The target is a bacterial transcriptional regulator, possibly a single domain of it: MDAVLIAKERTSLSEDAFYEIVVWQVPSPVPGSGHRFKYRLALVVRGECVLRYDNERGKGDHRHIGEREEPFAFTTLEALLTAFERDMERMLA

The starting binder is a nanobody, numbered sequentially along its chain: QVQLQESGGGLVQAGGSLRLSCAASGRIFDDNISGWYRQAPGKERELVATILRPGLIVYADSVRGRFTIARDNAKNTVYLQMNSLNPEDTAVYYCNALPWPEGYGDPEIYWGQGTQVTVSS

Modelled complex:
Amino acid sequence: MDAVLIAKERTSLSEDAFYEIVVWQVPSPVPGSGHRFKYRLALVVRGECVLRYDNERGKGDHRHIGEREEPFAFTTLEALLTAFERDMERMLA
Amino acid sequence: QVQLQESGGGLVQAGGSLRLSCAASGRIFDDNISGWYRQAPGKERELVATILRPGLIVYADSVRGRFTIARDNAKNTVYLQMNSLNPEDTAVYYCNALPWPEGYGDPEIYWGQGTQVTVSS
Repeated sequence: MDAVLIAKERTSLSEDAFYEIVVWQVPSPVPGSGHRFKYRLALVVRGECVLRYDNERGKGDHRHIGEREEPFAFTTLEALLTAFERDMERMLA
Repeated sequence: QVQLQESGGGLVQAGGSLRLSCAASGRIFDDNISGWYRQAPGKERELVATILRPGLIVYADSVRGRFTIARDNAKNTVYLQMNSLNPEDTAVYYCNALPWPEGYGDPEIYWGQGTQVTVSS
């Protein structure tokens, strides 16, 4: 089984803000996660990553909101994307 | 067990257009993630376009502005409209779908068998 790139996107939201989405389905469960989706979702505002959902580097599913880092309960990729979008709306309001 | 079948490939001159179709034998597309990939000889398979959900579609940079992915749930079909084709678009094109698993988790990806697109100069 080869890794499959599901999404790779960088979208400008304004002059000072953009988001990035990278999602793979990998052959084996991601270290620290109980599933095979490997992801990095980030919102960058004025050159700073202010919101990030990721499970890379063995830490399991977690998110960074400003300076806070906390576990995130993964269920489906759709739920992950919805949570990320909701948090982006809050950060940009 | 659901099967995916691509059609609409063929030979086309540079600057031309083709529309690929991916028909499913059962209901699989609905709100599930689906996409198009391509593989040229001697190269790794690469992402062309993905519908992550309604209103969130991702394209590879090399096709952005030229290709459009669309889904018709009534026909149980996903399409790839390819405009302004160039020889570097020559490849076997595959569609896929990631159906929601019961109880959440890792869906198995369903793949089509591929359709050849050849763009001559």

All structures here were modelled, and every statement about binding is a prediction, not a measurement.

## Asp106

Alanine in place of Asp106, in the binder's CDR3, underperformed in silico. The aspartate had lain against target His35 and Arg36, forming a salt bridge with the arginine and a hydrogen bond to its backbone. Alanine touched target Gln25 and Arg36 but could make neither polar interaction, which probably explains the loss.

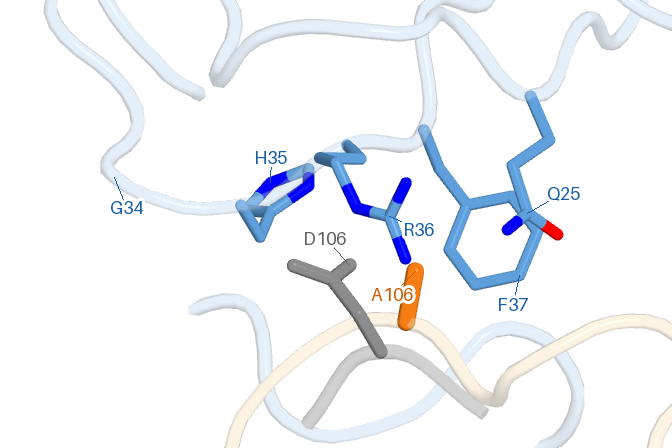
Alanine in place of Asp106 near target Gln25, His35 and Arg36, with the old side chain gray, the new one orange and target residues blue. Throughout, dashed lines are the polar contacts of just the one model drawn; the text goes by what most predictions agree on, which may be fewer bonds.

## Val58

Tyrosine in place of Val58, in CDR2, made a far poorer predicted binder. Valine had rested against Glu9 on a target strand, whereas the variant could not be placed reliably on the target. The site may have too little room for an aromatic ring.

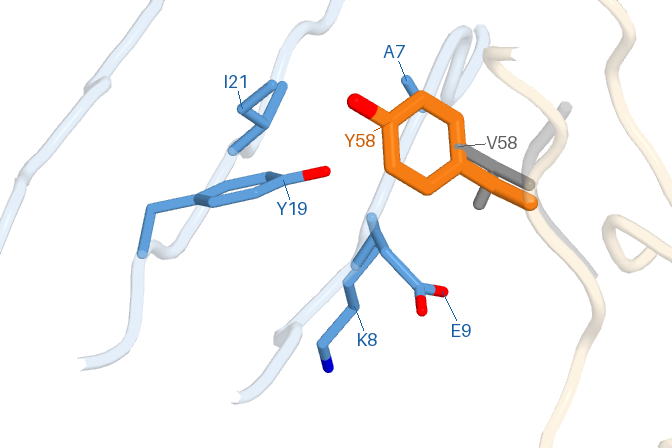
Tyrosine in place of Val58, beside target Ala7, Lys8 and Glu9.

## Arg53 and Leu56

With histidine in place of Arg53 and asparagine in place of Leu56, both in CDR2, the modelled interaction became much weaker. Arg53 had formed a salt bridge with Glu85 on a target helix, while Leu56 had grazed target Tyr19 and Glu85. No dependable arrangement of the complex emerged, and either change could have been responsible.

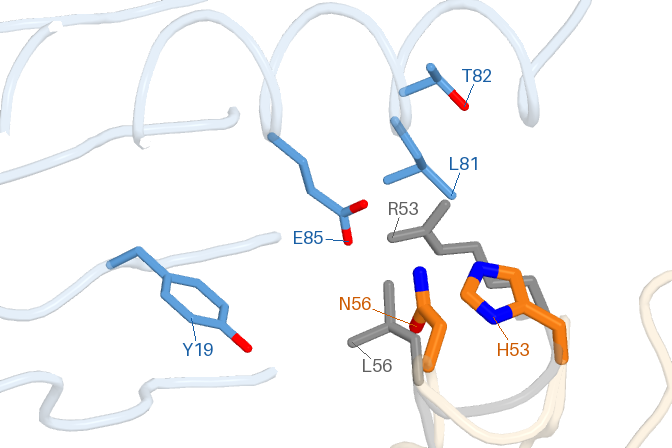
Histidine at 53 and asparagine at 56, overlaid on the parent's pose near target Tyr19, Leu81 and Glu85.

## Val58 and Pro107

Histidine in place of Val58, together with leucine in place of Pro107 in CDR3, was predicted to be severely damaging. In the parent, valine met target Glu9, and proline lay against target Phe37 while its backbone hydrogen-bonded to target Gln25. The variant's position on the target was uncertain. The earlier tyrosine result casts suspicion on a ring at 58, though leucine may have contributed.

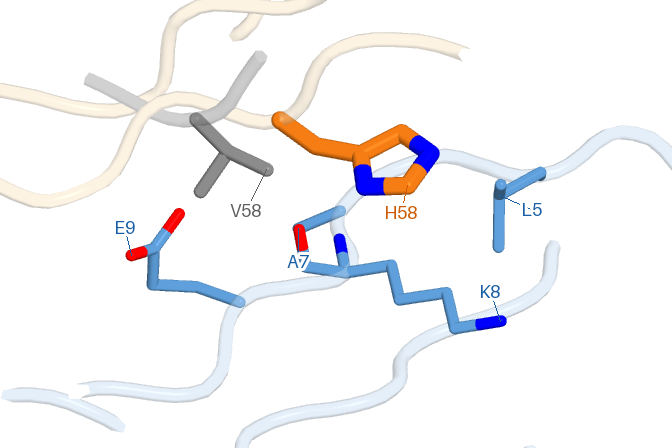
Histidine in place of Val58, with target Leu5, Ala7, Lys8 and Glu9.

## Arg53 and Pro101

A variant with threonine in place of Arg53 and lysine in place of Pro101, in CDR3, outperformed the parent in silico. Threonine exchanged the salt bridge to target Glu85 for a hydrogen bond and also touched target Leu81, a pairing suited to its hydroxyl and methyl groups. Binder Leu56 settled against target Tyr19 and Ile21. Neither residue at 101 contacted the target consistently, so a closer CDR2 fit is a plausible explanation, although the changes were not separated. Both entered the parent.

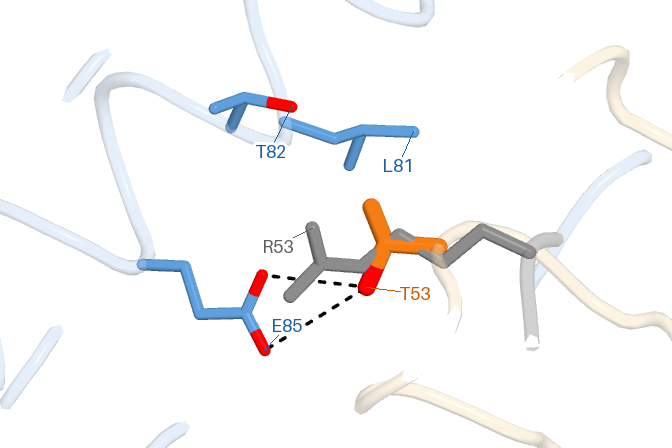
Threonine in place of Arg53, near target Leu81, Thr82 and Glu85.

## Gly55 and Trp100

Lysine in place of Gly55 in CDR2, with proline in place of Trp100 in CDR3, gave a better predicted binder. Glycine had only brushed target Glu85; lysine lay along it and formed a salt bridge with target Glu89, complementing this acidic stretch of helix. Proline gave up the tryptophan's contact with target Thr76 and had no persistent partner in this model. The new charge pair may have outweighed that loss, or proline may have helped by stiffening the loop. Both changes were carried forward.

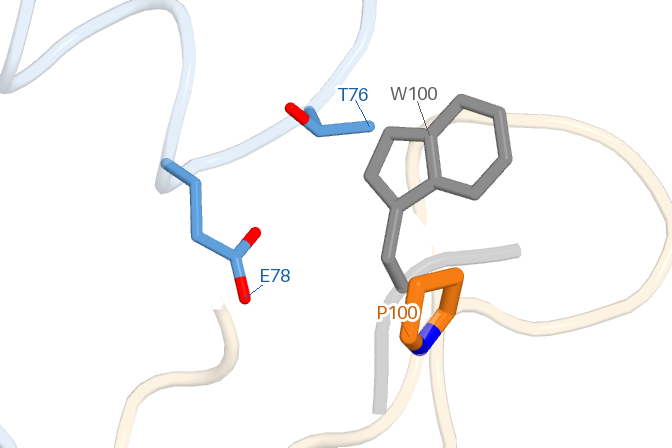
Proline in place of Trp100, with target Thr76 and Glu78.

## Asp106 and Ile109

The modelled interaction weakened with proline in place of Asp106 and glutamine in place of Ile109, both in CDR3. Proline lost the salt bridge and scarcely reached target Arg36. Isoleucine had covered target Val4 and Gln25, whereas glutamine met target Met1 and hydrogen-bonded to the backbone of target Asp2.

The whole binder shifted. Its Ile33 gained target Phe37, and its Thr50 and Leu52 gained target Ile6. On the target helix, however, Glu78 lost binder Ile33, Leu81 lost binder Leu52, and Glu85 lost its hydrogen bond to binder Thr53. The new contacts apparently did not compensate.

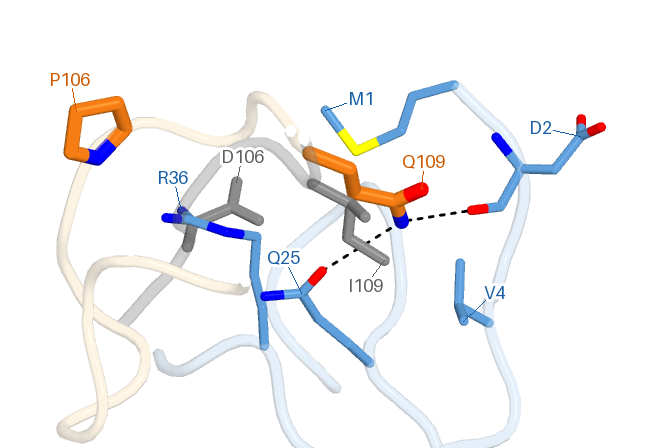
Proline at 106 and glutamine at 109, with the parent overlaid on the new pose near target Met1, Asp2, Val4, Gln25 and Arg36.

## Val58

Alanine in place of Val58 was predicted to be advantageous. It kept the valine's contacts with target Ala7 and Glu9. Meanwhile, binder Thr50 came against target Ile6, and the backbone of binder Tyr59 gained a hydrogen bond to target Glu9. The smaller side chain probably let CDR2 approach the target strand more closely, consistent with the poor results for rings here. This variant became the parent.

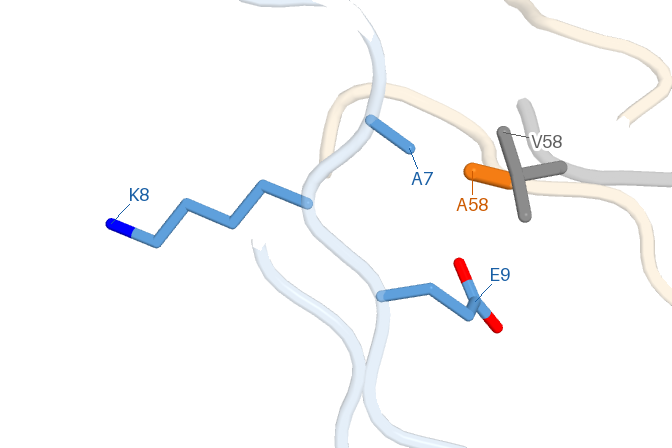
Alanine in place of Val58, beside target Ala7, Lys8 and Glu9.

## Tyr104 and Pro107

Asparagine in place of Tyr104 and isoleucine in place of Pro107, both in CDR3, left predicted binding about the same. Tyrosine had skimmed target Thr75 and Thr76. Asparagine instead met target Phe37, which residue 107 no longer touched, and binder Asp106 lost its packing against target Arg36. Isoleucine preserved the backbone hydrogen bond to target Gln25, which evidently did not require proline. The parent was retained.

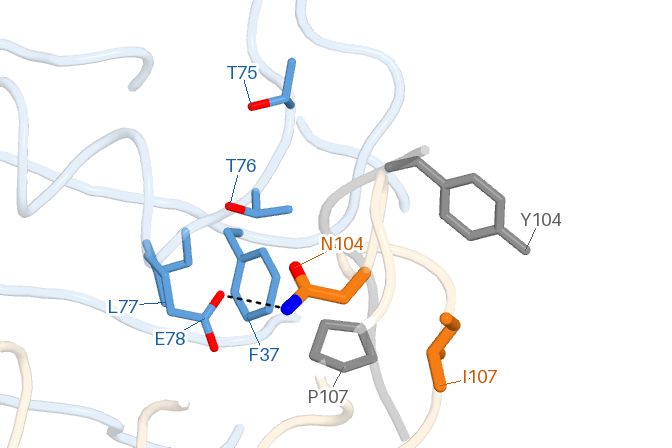
Asparagine at 104 and isoleucine at 107, near target Phe37, Thr75, Thr76, Leu77 and Glu78.

## Asp106 and Pro107

Histidine in place of Asp106 with asparagine in place of Pro107 was predicted to be tolerated, but was not adopted. The salt bridge to target Arg36 disappeared, residue 107 lost target Phe37 and kept only a glancing contact with target Gln25, and binder Ile33 lost target Leu81. The contacts do not explain why this cost so little, but the salt bridge appeared dispensable in this variant.

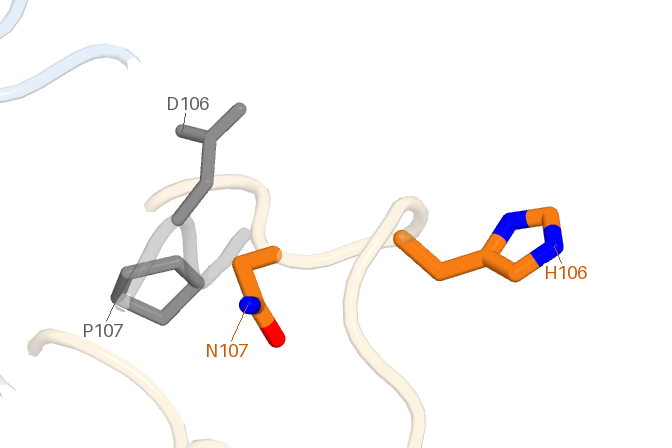
Histidine at 106 and asparagine at 107, with the parent overlaid on the new pose and no target residue near enough to show.

## Leu98 and Asp106

Isoleucine in place of Leu98, in CDR3, and serine in place of Asp106 performed much like the parent in silico and were not kept. Isoleucine retained the leucine's contact with target Ile6 but not with target Phe37. Serine touched both target Phe37 and Arg36 and hydrogen-bonded to the arginine's backbone, perhaps offsetting the missing salt bridge.

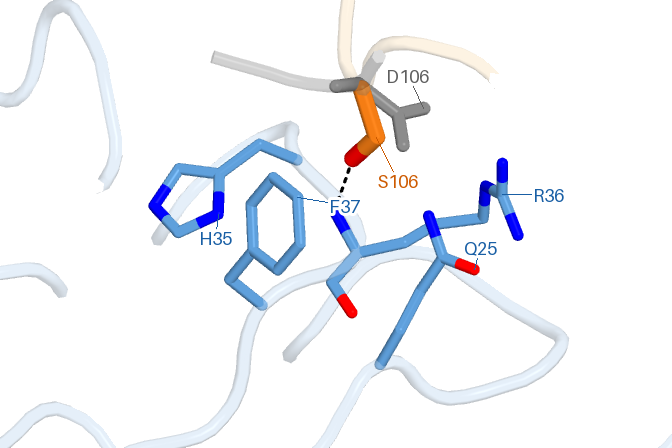
Serine in place of Asp106, near target Gln25, His35, Arg36 and Phe37.

## Asp31 and Gly105

Glutamine in place of Asp31 in CDR1, with glutamate in place of Gly105 in CDR3, made no appreciable difference to the modelled interaction. Residue 31 grazed target Glu78 before and after. Residue 105 traded faint contacts with target Phe37 and Thr75 for one with target Arg36, without forming a salt bridge. Both positions seemed peripheral, and the parent stood.

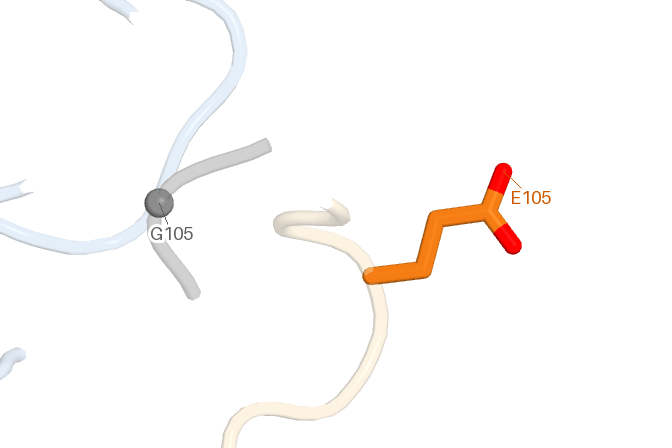
Glutamate in place of Gly105, with the parent overlaid on the new pose and no target residue within drawing range.

## Ile33 and Thr53

Asparagine in place of both Ile33, in CDR1, and Thr53 underperformed badly in silico. Isoleucine had spanned target Leu77, Glu78 and Leu81, while threonine touched Leu81 and hydrogen-bonded to target Glu85. The variant had no well-defined binding mode. Polar amides would be expected to cover these helical leucines poorly, though the blame cannot be divided between them.

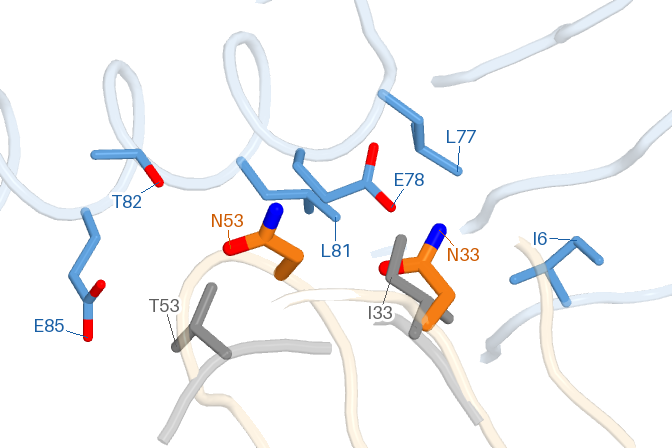
Asparagines at 33 and 53, overlaid on the parent's pose near target Leu77, Glu78, Leu81 and Glu85.

## Leu52

Histidine in place of Leu52, in CDR2, yielded a poorer predicted binder. Leucine had bridged target Ala7 and Ile21 on the strands and Leu81 on the helix. Histidine contacted only the helix, touching target Glu78 and Leu81 and hydrogen-bonding to target Thr82. Binder Thr53, Lys55 and Leu56 lost their packing against target Leu81, Glu85 and Ile21, respectively. Binder Thr50 gained target Ala7 and binder Pro107 gained target Arg36, but these additions apparently could not replace a well-fitted hydrophobic side chain.

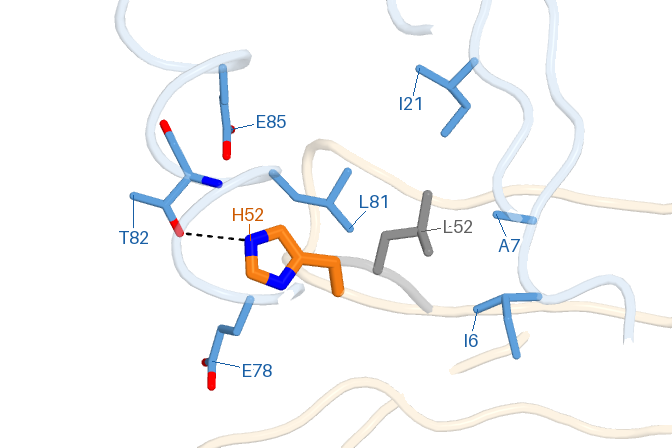
Histidine in place of Leu52, among target Ala7, Ile21, Glu78, Leu81 and Thr82.

## Ala58 and Asp106

The modelled interaction grew far weaker with aspartate in place of Ala58 and glutamine in place of Asp106. Aspartate hydrogen-bonded to the backbone of target Lys8 but brought its negative charge close to target Glu9. The contacts that had accompanied alanine, from binder Thr50 and Tyr59, vanished, as did that between binder Leu56 and target Ile21. Glutamine still touched target Arg36, without a salt bridge. Since other variants had tolerated losing that bridge, repulsion at 58 is the likelier cause.

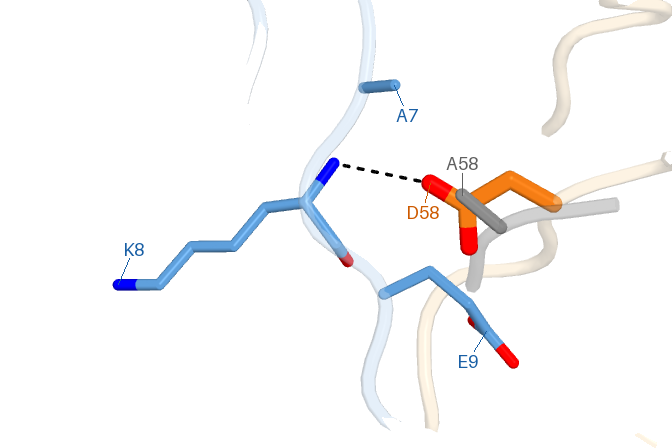
Aspartate in place of Ala58, beside target Ala7, Lys8 and Glu9.

## Tyr104 and Ile109

Tryptophan in place of Tyr104 and asparagine in place of Ile109 were predicted to be neutral together, and the parent was unchanged. Tryptophan found no lasting partner where tyrosine had skimmed target Thr75 and Thr76. Asparagine replaced the isoleucine's packing on target Val4 and Gln25 with a hydrogen bond to Gln25, possibly an even exchange.

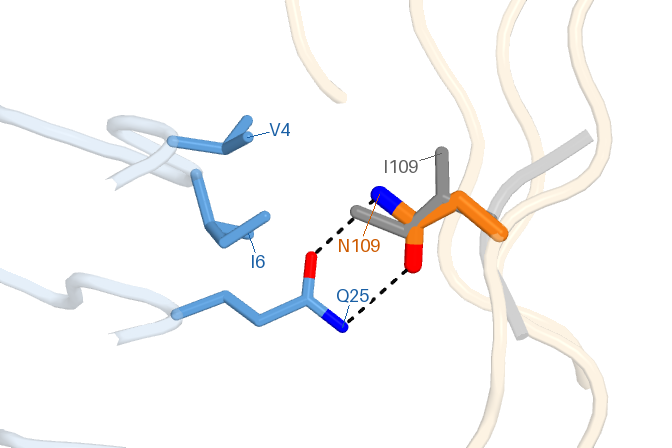
Asparagine in place of Ile109, near target Val4, Ile6 and Gln25.

## Lys55 and Pro107

Arginine in place of Lys55 with tyrosine in place of Pro107 roughly matched the parent in silico and was not adopted. Arginine formed salt bridges with target Glu85 as well as Glu89. Tyrosine kept the proline's interactions with target Gln25 and Phe37 and added a hydrogen bond to target Glu78. The extra polar contacts brought no predicted gain, perhaps because they competed with water.

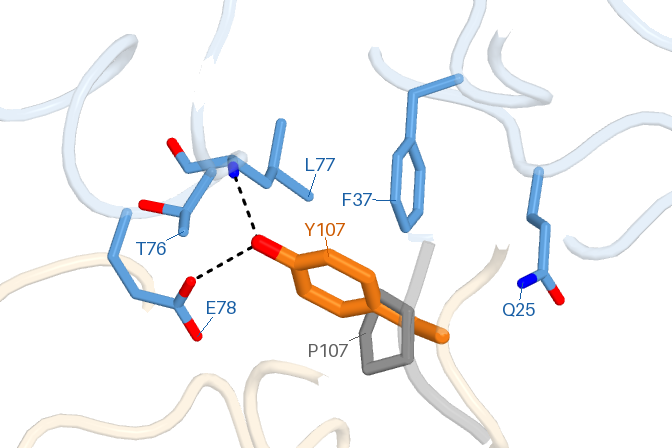
Tyrosine in place of Pro107, near target Gln25, Phe37 and Glu78.

## The resulting design

The best design combined Thr53, Lys55, Ala58, Pro100 and Lys101. It was a far better predicted binder than the starting nanobody, with a confidently modelled interface in which Pro100 touched target Glu78.

Its sequence was: QVQLQESGGGLVQAGGSLRLSCAASGRIFDDNISGWYRQAPGKERELVATILTPKLIAYADSVRGRFTIARDNAKNTVYLQMNSLNPEDTAVYYCNALPPKEGYGDPEIYWGQGTQVTVSS

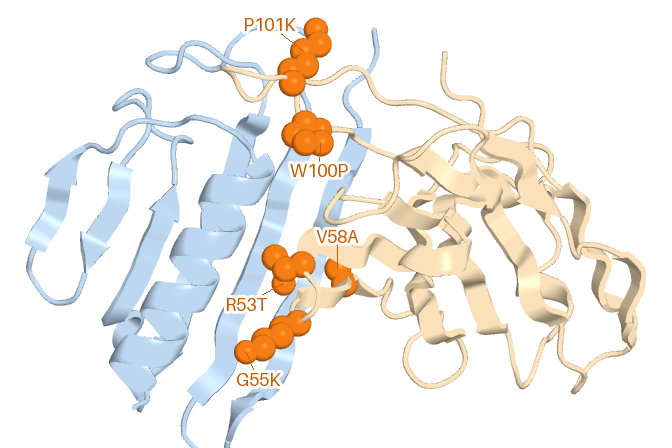
The final complex, with the target pale blue, the binder pale orange and side chains that differ from the start as orange spheres.

The predictions favored hydrophobic coverage of the target's helix and neighboring strands: binder Ile33 against target Leu77 and Leu81, binder Leu52 between target Ala7, Ile21 and Leu81, and binder Leu56 against target Tyr19 and Ile21. Threonine at 53 and a positive side chain at 55 suited the target's Glu85 and Glu89, though neither was tested alone.

Along the target strand from Val4 to Glu9, the models favored a close approach, with a small, uncharged residue at binder position 58. Binder Tyr37 and Thr50 hydrogen-bonded to the target backbone, Leu47 and Trp111 supplied packing, and Arg64 paired with target Glu9; these were never varied. CDR3 was more permissive around target Gln25, Arg36 and Phe37, although alanine at 106 was predicted to be damaging in the starting design.

The predictions argued against rings or negative charge at 58, histidine at 52, and paired asparagines at 33 and 53. They favored preserving the close fit of CDR1 and CDR2 over adding polar contacts at the margins.